# Tuning a nanobody against an acetolactate synthase small subunit protein

The target is an acetolactate synthase small subunit C-terminal domain-containing protein from Bacteroidales bacterium Barb6, possibly just one domain of it.

Target sequence: MDDELIHQELALYKLATDKIMEHGSIEYLIRKYNIRVLEVSNDCVVFLKAGHYAETQGLFNELAEKIGVLQFIRSGRIAITKSKVERLSDMLAQREEMKQEQL

Starting nanobody: QVQLVESGGGLVQAGGSLRLSCAASGYTSSINNMGWYRQAPGKERELVAGINRGLLITYYADSVKGRFTISRDNAKNTVYLQMNSLKPEDTAVYYCAASLLFSRRYDYWGQGTQVTVSS

Structure prediction before any mutation:
């Protein structure tokens, strides 16, 4: 069921640069969550995390607790089947049958 | 262990310049964050500038932005704070601080160096 899907979402996290500096270091979070740094400025740093909802939410919870989060945005889930061929061809065949029945 | 030694403080007229140095010794290969804090009499210690090697970022407090520049010499394990256009409000004891890679806080502090800006 859910094992038949690969699913992900993208999440963006904006943090205040001074709060990052006052924390000392966040490199352990970058490794733990496999974060990518998208933007760095004097005022803020933006992180990107791809993952399951639990992973992106877990990162938000830890950042909010330890540093603070100015903005947290998520794309919503995207998913693709693990099956090689069968489900796409079945869907296409079913769609053709439905067209013929509605004529 | 890490030891931090500040130097370069002193007395300077308003509009002048100073360059602070923070030399690190000991387990310096694990140092990641370094920052300059300052504390004026009767005030809380404040972060003035910071540099993070892992994220390749710098930070400046609004009060010093455009006037102060933090830089790092990895070969000498030294961080500098170039202070230009100094104001009487910049008068404080300046402290160097460092954190290790993966540390959640600054674990190491220097003894401080006095900067006095006369009007």
């Amino acid at each position: 069921m859910d094992d038949e899907l690969i699913h992900q979402e993208l999440a963006l996290y904006k943090l205040a640069t001074d709060k990052i500096m006052e924390h000392g270091s966040i490199e352990y979070l970058i490794r733990k969550y496999n974060i990518r740094v998208l933007e760095v400025s004097n005022d803020c740093v933006v992180f990107l995390k791809a993952g399951h909802y639990a992973e992106t939410q877990g990162l938000f919870n830890e950042l909010a607790e330890k540093i603070g989060v100015l903005q947290f945005i998520r794309s919503g889930r995207i998913a693709i089947t693990k099956s090689k061929v069968e489900r796409l061809s079945d869907m296409l065949a079913q769609r053709e049958e439905m067209k013929q029945e509605q004529l | 262990q890490v030891q931090l030694v500040e130097s370069g403080g002193g007395l300077v007229q308003a509009g002048g310049s100073l360059r602070l140095s923070c030399a690190a010794s000991g387990y310096t290969s694990s140092i990641n964050n370094m920052g300059w804090y300052r504390q004026a009499p009767g005030k809380e210690r404040e972060l003035v500038a910071g540099i993070n090697r892992g994220l390749l970022i710098t930070y400046y407090a609004d009060s010093v932005k455009g006037r102060f520049t933090i830089s790092r010499d990895n070969a000498k394990n030294t961080v500098y704070l170039q202070m230009n256009s100094l104001k009487p409000e910049d008068t404080a004891v300046y402290y160097c601080a460092a954190s290790l890679l993966f540390s959640r806080r600054y674990d190491y502090w220097g003894q401080g160096t006095q900067v006095t800006v006369s009007s």

The nanobody sits on a largely helical patch. Its L47, N52, I57 and Y59 gather around target M21, while N32 and N52 hydrogen-bond to target E27. In CDR3, S99 lies against target G24, L101 and F102 meet target E27, and R104 reaches target Y28.

Every effect on binding described here comes from a computed assessment of a modelled structure, not from an experiment. Numbering is sequential along each chain, and residues belong to the nanobody unless marked as the target's.

## 1. S99->E/F102->H

The mutant S99->E/F102->H scores far below the starting design. In CDR3, S99 originally rests against target G24, and F102 against target E27 and R31. The mutant cannot be placed reliably. Glutamate may crowd the target loop, or histidine may replace the phenyl ring poorly.

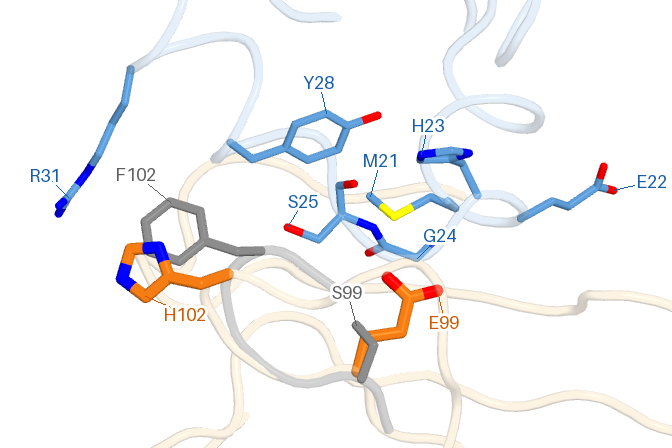
S99->E/F102->H overlaid on the earlier pose near target G24 and R31, with old side chains gray, new ones orange and target residues blue. Throughout, dashed lines are the polar contacts of just the one model drawn; the text follows the consensus of the predictions, so the two can differ.

## 2. N33->H/S103->T

N33->H/S103->T is expected to hurt badly. N33 in CDR1 and S103 in CDR3 only graze the region around target G24, and no dependable arrangement emerges for their replacements. Both changes add bulk, so space may be limited here.

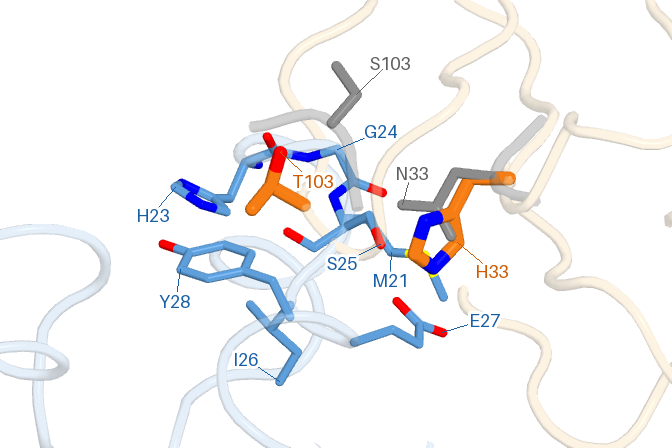
N33->H/S103->T laid onto the earlier pose, beside target M21, G24 and S25.

## 3. R104->L

R104->L comes out behind in the prediction. The CDR3 arginine hydrogen-bonds to target Y28 but sits near the like charge of target K66. Leucine touches both without the hydrogen bond. Elsewhere, Y106 gains target E22, while L47 loses target M21 and F102 loses target E27. These losses seem to outweigh any relief from repulsion.

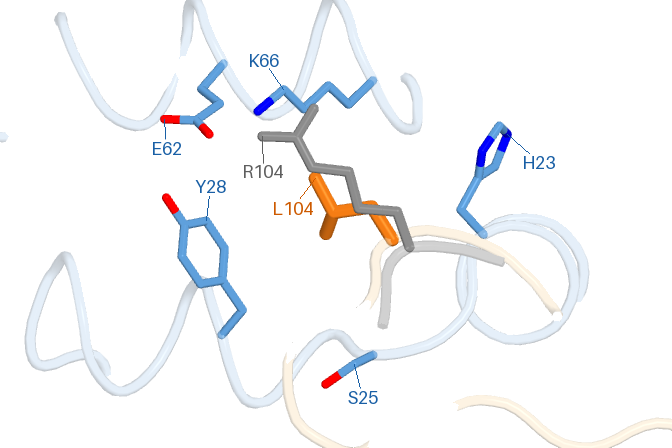
R104->L with target Y28 and K66.

## 4. G50->E

With G50->E, the design scores far below the running best, still the starting sequence. This CDR2 glycine lightly brushes target M21, and the glutamate mutant has no trustworthy placement. A long, charged side chain probably fits poorly beside the hydrophobic methionine.

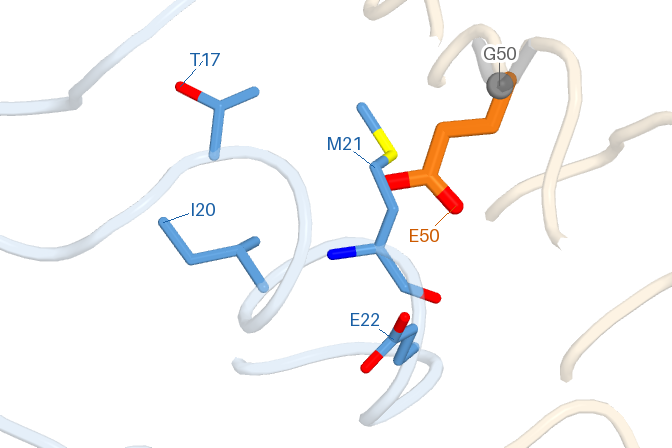
G50->E superimposed on the earlier pose, near target I20, M21 and E22.

## 5. G54->S/I57->L

G54->S/I57->L comes out ahead in the prediction and becomes the running best. In CDR2, G54 hardly reaches target E27, whereas serine lies against it and donates a hydrogen bond, a natural role for a hydroxyl beside a carboxylate. L57 keeps isoleucine's contacts with target M21 and V40 and adds target T17.

L47 also gains target E22, although L55 leaves target I30 and R104 loses its hydrogen bond to target Y28. Either change could be responsible for the gain.

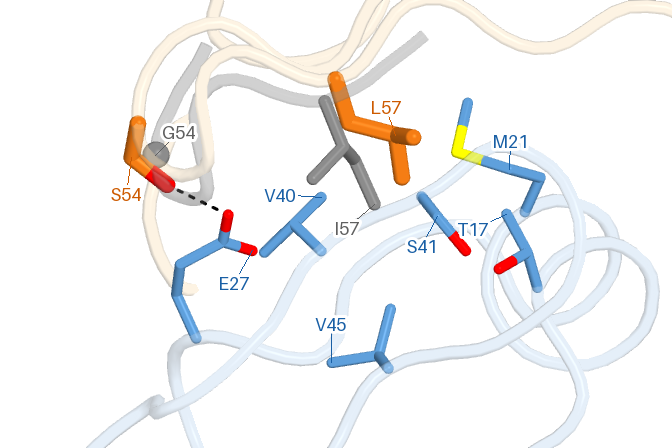
G54->S/I57->L with target T17, M21, E27 and V40.

## 6. S103->M/R104->I

The prediction puts S103->M/R104->I far behind the running best. Position 103 still bonds to target S25 through its backbone, but I104 gives up arginine's contact with target Y28 and only skims its neighbours. S99 and R105 gain contacts with target G24 and H23, respectively, so the contacts do not readily explain so large a drop.

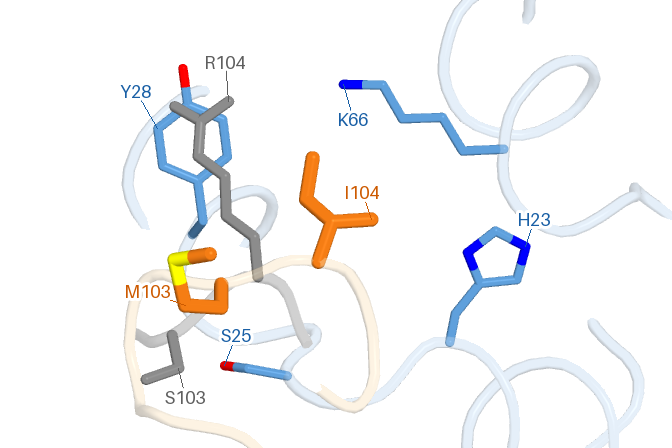
S103->M/R104->I beside target H23, S25, Y28 and K66.

## 7. L55->V/L101->I

L55->V/L101->I scores below the running best. L55 in CDR2 reaches target V37, while the shorter valine finds no lasting partner. In CDR3, position 101 trades contact with target E27 for a backbone hydrogen bond to target S25. N52 also loses target M21 and F102 loses target E27. The lost packing may outweigh new contacts made by R104 and Y106.

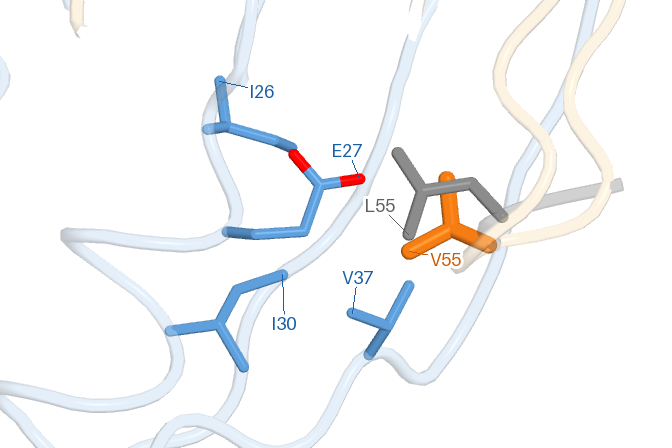
L55->V near target I26, I30 and V37.

## 8. Y59->M/F102->K/Y106->K

Together, Y59->M/F102->K/Y106->K are expected to hurt severely. Before the changes, Y59 covers target T17, D18 and M21, F102 meets target E27 and R31, and Y106 hydrogen-bonds to the backbone of target M21. The mutant's position is uncertain. Losing broad aromatic surfaces is a plausible cause, as is putting lysine near target R31.

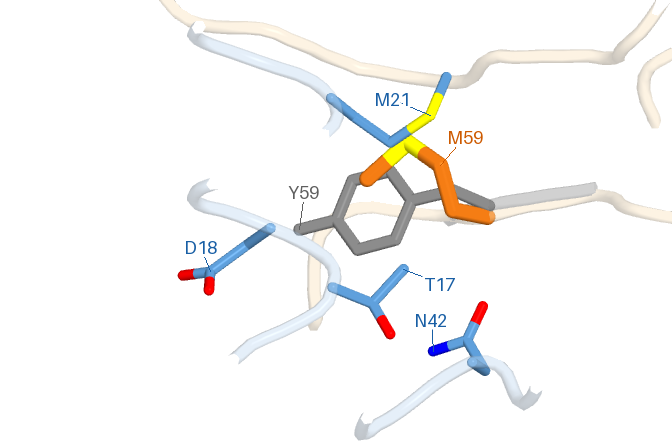
Y59->M overlaid on the earlier pose, with target T17, D18 and M21.

## 9. Y59->F/L101->I

Y59->F/L101->I scores about level with the running best and is not kept. F59 covers target T17, D18 and M21 as tyrosine does, suggesting that the ring matters more than its hydroxyl. I101 retains contact with target E27. Its tolerance here hints that L55->V is the costlier change in mutant 7, though neither is tested alone.

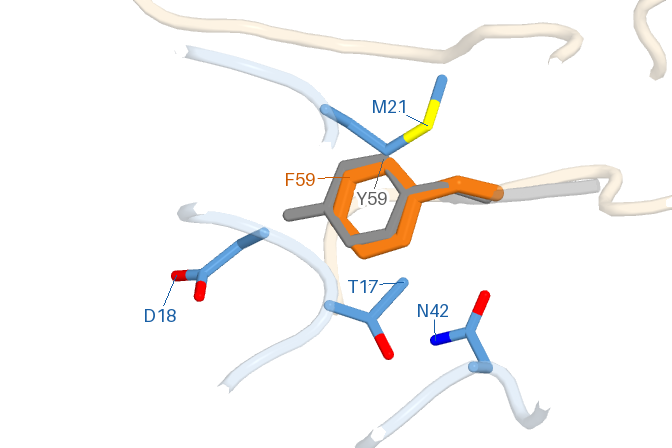
Y59->F beside target T17, D18, M21 and N42.

## 10. R104->S/R105->H

R104->S/R105->H leaves the prediction essentially unchanged, so the running best stands. Serine preserves contact with target Y28 without placing a positive charge near target K66, and position 105 remains peripheral. S99 gains hydrogen bonds to target S25, while other CDR3 bonds disappear. Neither arginine appears essential.

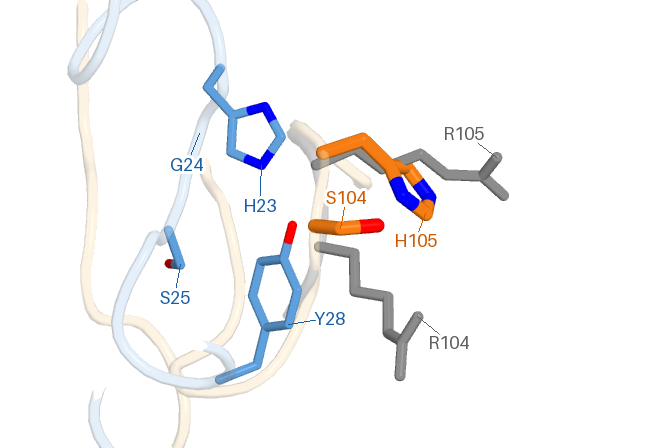
R104->S/R105->H with target H23, G24, S25 and Y28.

## 11. R104->G

R104->G scores above the running best and is carried forward. The side-chain contact with target Y28 goes, along with the charge near target K66. Instead, the glycine backbone hydrogen-bonds to target H23 and S25. N33 and S99 also gain bonds to target S25, as S103 loses its own.

Leucine and serine remove the charge too, and neither of those mutants comes out ahead. The likelier explanation is that small, flexible glycine lets CDR3 settle against the target loop.

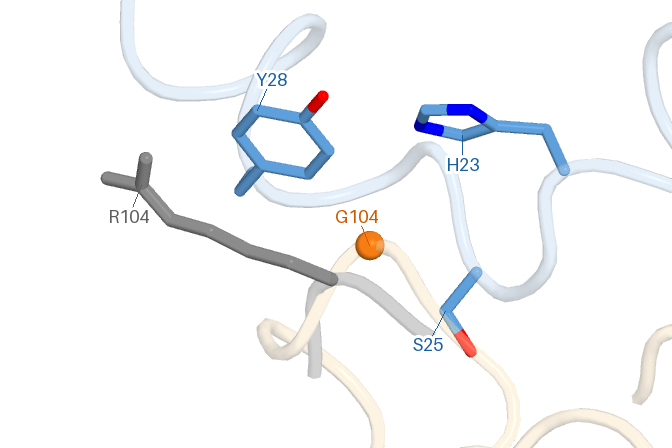
R104->G near target H23, S25 and Y28.

## 12. S54->L/S99->K

S54->L/S99->K falls far behind in the prediction. Leucine still touches target E27 but cannot supply serine's hydrogen bond. K99 reaches the backbone of target E22, abandoning the close fit of S99 with target G24 and S25, and N33 loses its bonds to that loop too. Both sites seem to suit a small hydroxyl side chain, although their effects cannot be separated.

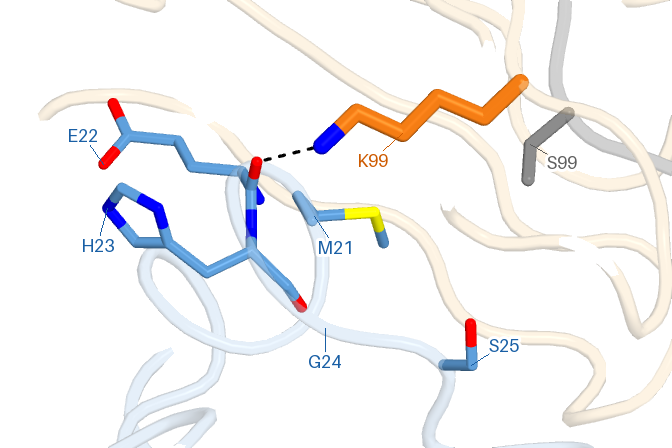
S99->K with target E22, G24 and S25.

## 13. S54->R/L55->F/T58->Q

The CDR2 mutant S54->R/L55->F/T58->Q scores far below the running best. Beforehand, S54 bonds to target E27, L55 nestles against target I26 and V37, and T58 scarcely meets target N42. No reliable complex emerges afterwards. Arginine could in principle pair with glutamate, but the larger side chains may overcrowd this surface.

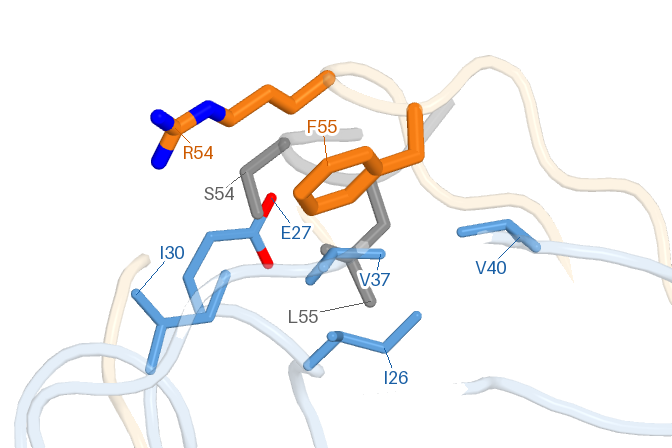
S54->R/L55->F near target I26, E27 and V37.

## 14. N33->A/M34->V/L100->E

N33->A/M34->V/L100->E is expected to help and becomes the running best. In CDR1, alanine gives up asparagine's hydrogen bonds to target G24 and S25, while neighbouring N32 gains one to target S25. V34 just brushes target M21, where M34 has no stable contact. In CDR3, E100 keeps leucine's backbone bond to target S25, and elsewhere L55 loses target V37.

A smaller residue at 33 might let CDR1 sit better, but the contacts neither clearly explain the gain nor single out one change.

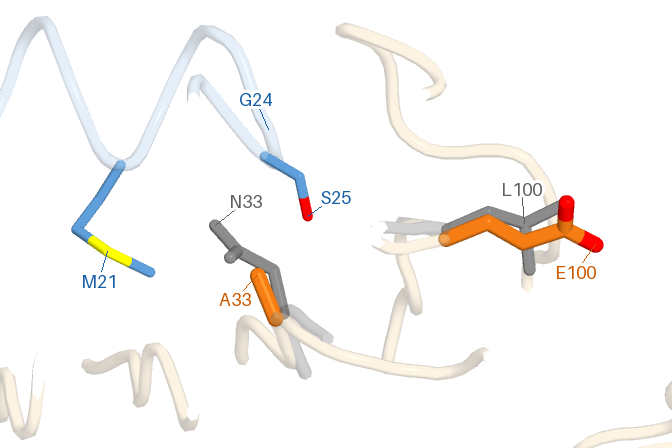
N33->A/L100->E with target M21, G24 and S25.

## 15. I51->L/L55->S/L57->P

I51->L/L55->S/L57->P comes out far behind in the prediction. Position 51 loses its faint contact with target M21, and position 55 shifts from target I26 to target V37. Proline keeps target V40 and adds target S41, but loses leucine's reach to target T17 and M21. N32 and N52 also lose their hydrogen bonds to target E27. This suggests a rearranged CDR2, perhaps because proline restricts the backbone.

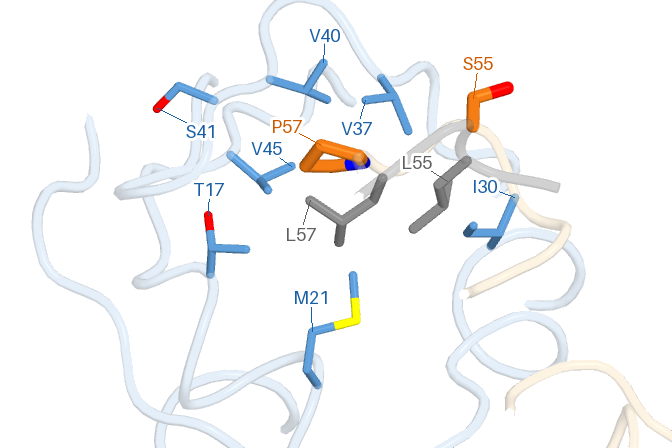
L55->S/L57->P beside target T17, M21, V37, V40 and S41.

## 16. L56->E/F102->Y/Y106->D

L56->E/F102->Y/Y106->D is expected to hurt greatly. L56 is marginal to the interface, but F102 lies against target E27, Y28 and R31, and Y106 covers target M21, E22 and G24. The mutant cannot be positioned with confidence. Swapping a ring for a negative charge near target E22 may be costly, though the other changes could contribute.

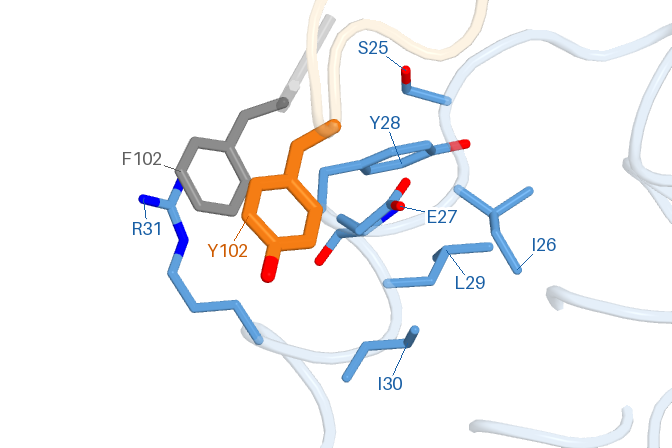
F102->Y laid onto the earlier pose, near target E27, Y28 and R31.

## What this target wants from a binder

The best design overall is mutant 14, which carries N33->A/M34->V/G54->S/I57->L/L100->E/R104->G. It scores far above the starting design, and its interface is predicted with confidence.

Final sequence: QVQLVESGGGLVQAGGSLRLSCAASGYTSSINAVGWYRQAPGKERELVAGINRSLLLTYYADSVKGRFTISRDNAKNTVYLQMNSLKPEDTAVYYCAASELFSGRYDYWGQGTQVTVSS

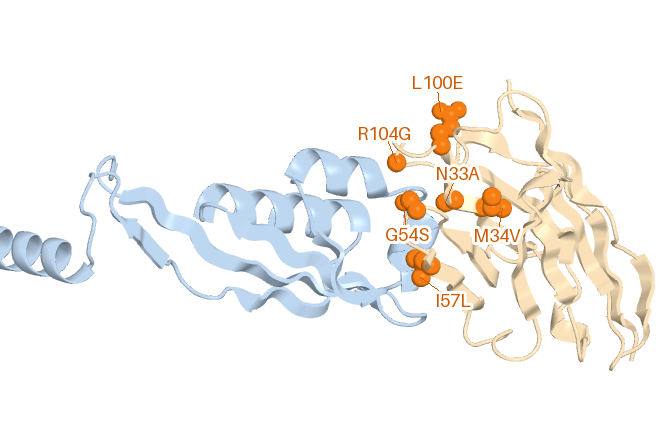
The whole final complex, with the target pale blue, the nanobody pale orange and side chains that differ from the start as orange spheres.

The predictions favor hydrophobic and aromatic cover around target M21, supplied by L47, L57, Y59 and Y106, with phenylalanine apparently acceptable at 59. They also favor keeping L55 against target I26 and F102 across target E27, Y28 and R31.

Target E27 is served by compact, neutral hydrogen-bond donors: N32, N52 and S54. The loop at target G24 and S25 appears to need a close approach, with serine at 99, glycine at 104 and backbone hydrogen bonds from CDR3.

The predictions argue against glutamate at 50 and branched hydrophobic residues at 104. Less certainly, since these changes come in combinations, they disfavor bulky or charged residues at 54 and 99, proline at 57, and charged replacements for the rings at 102 and 106.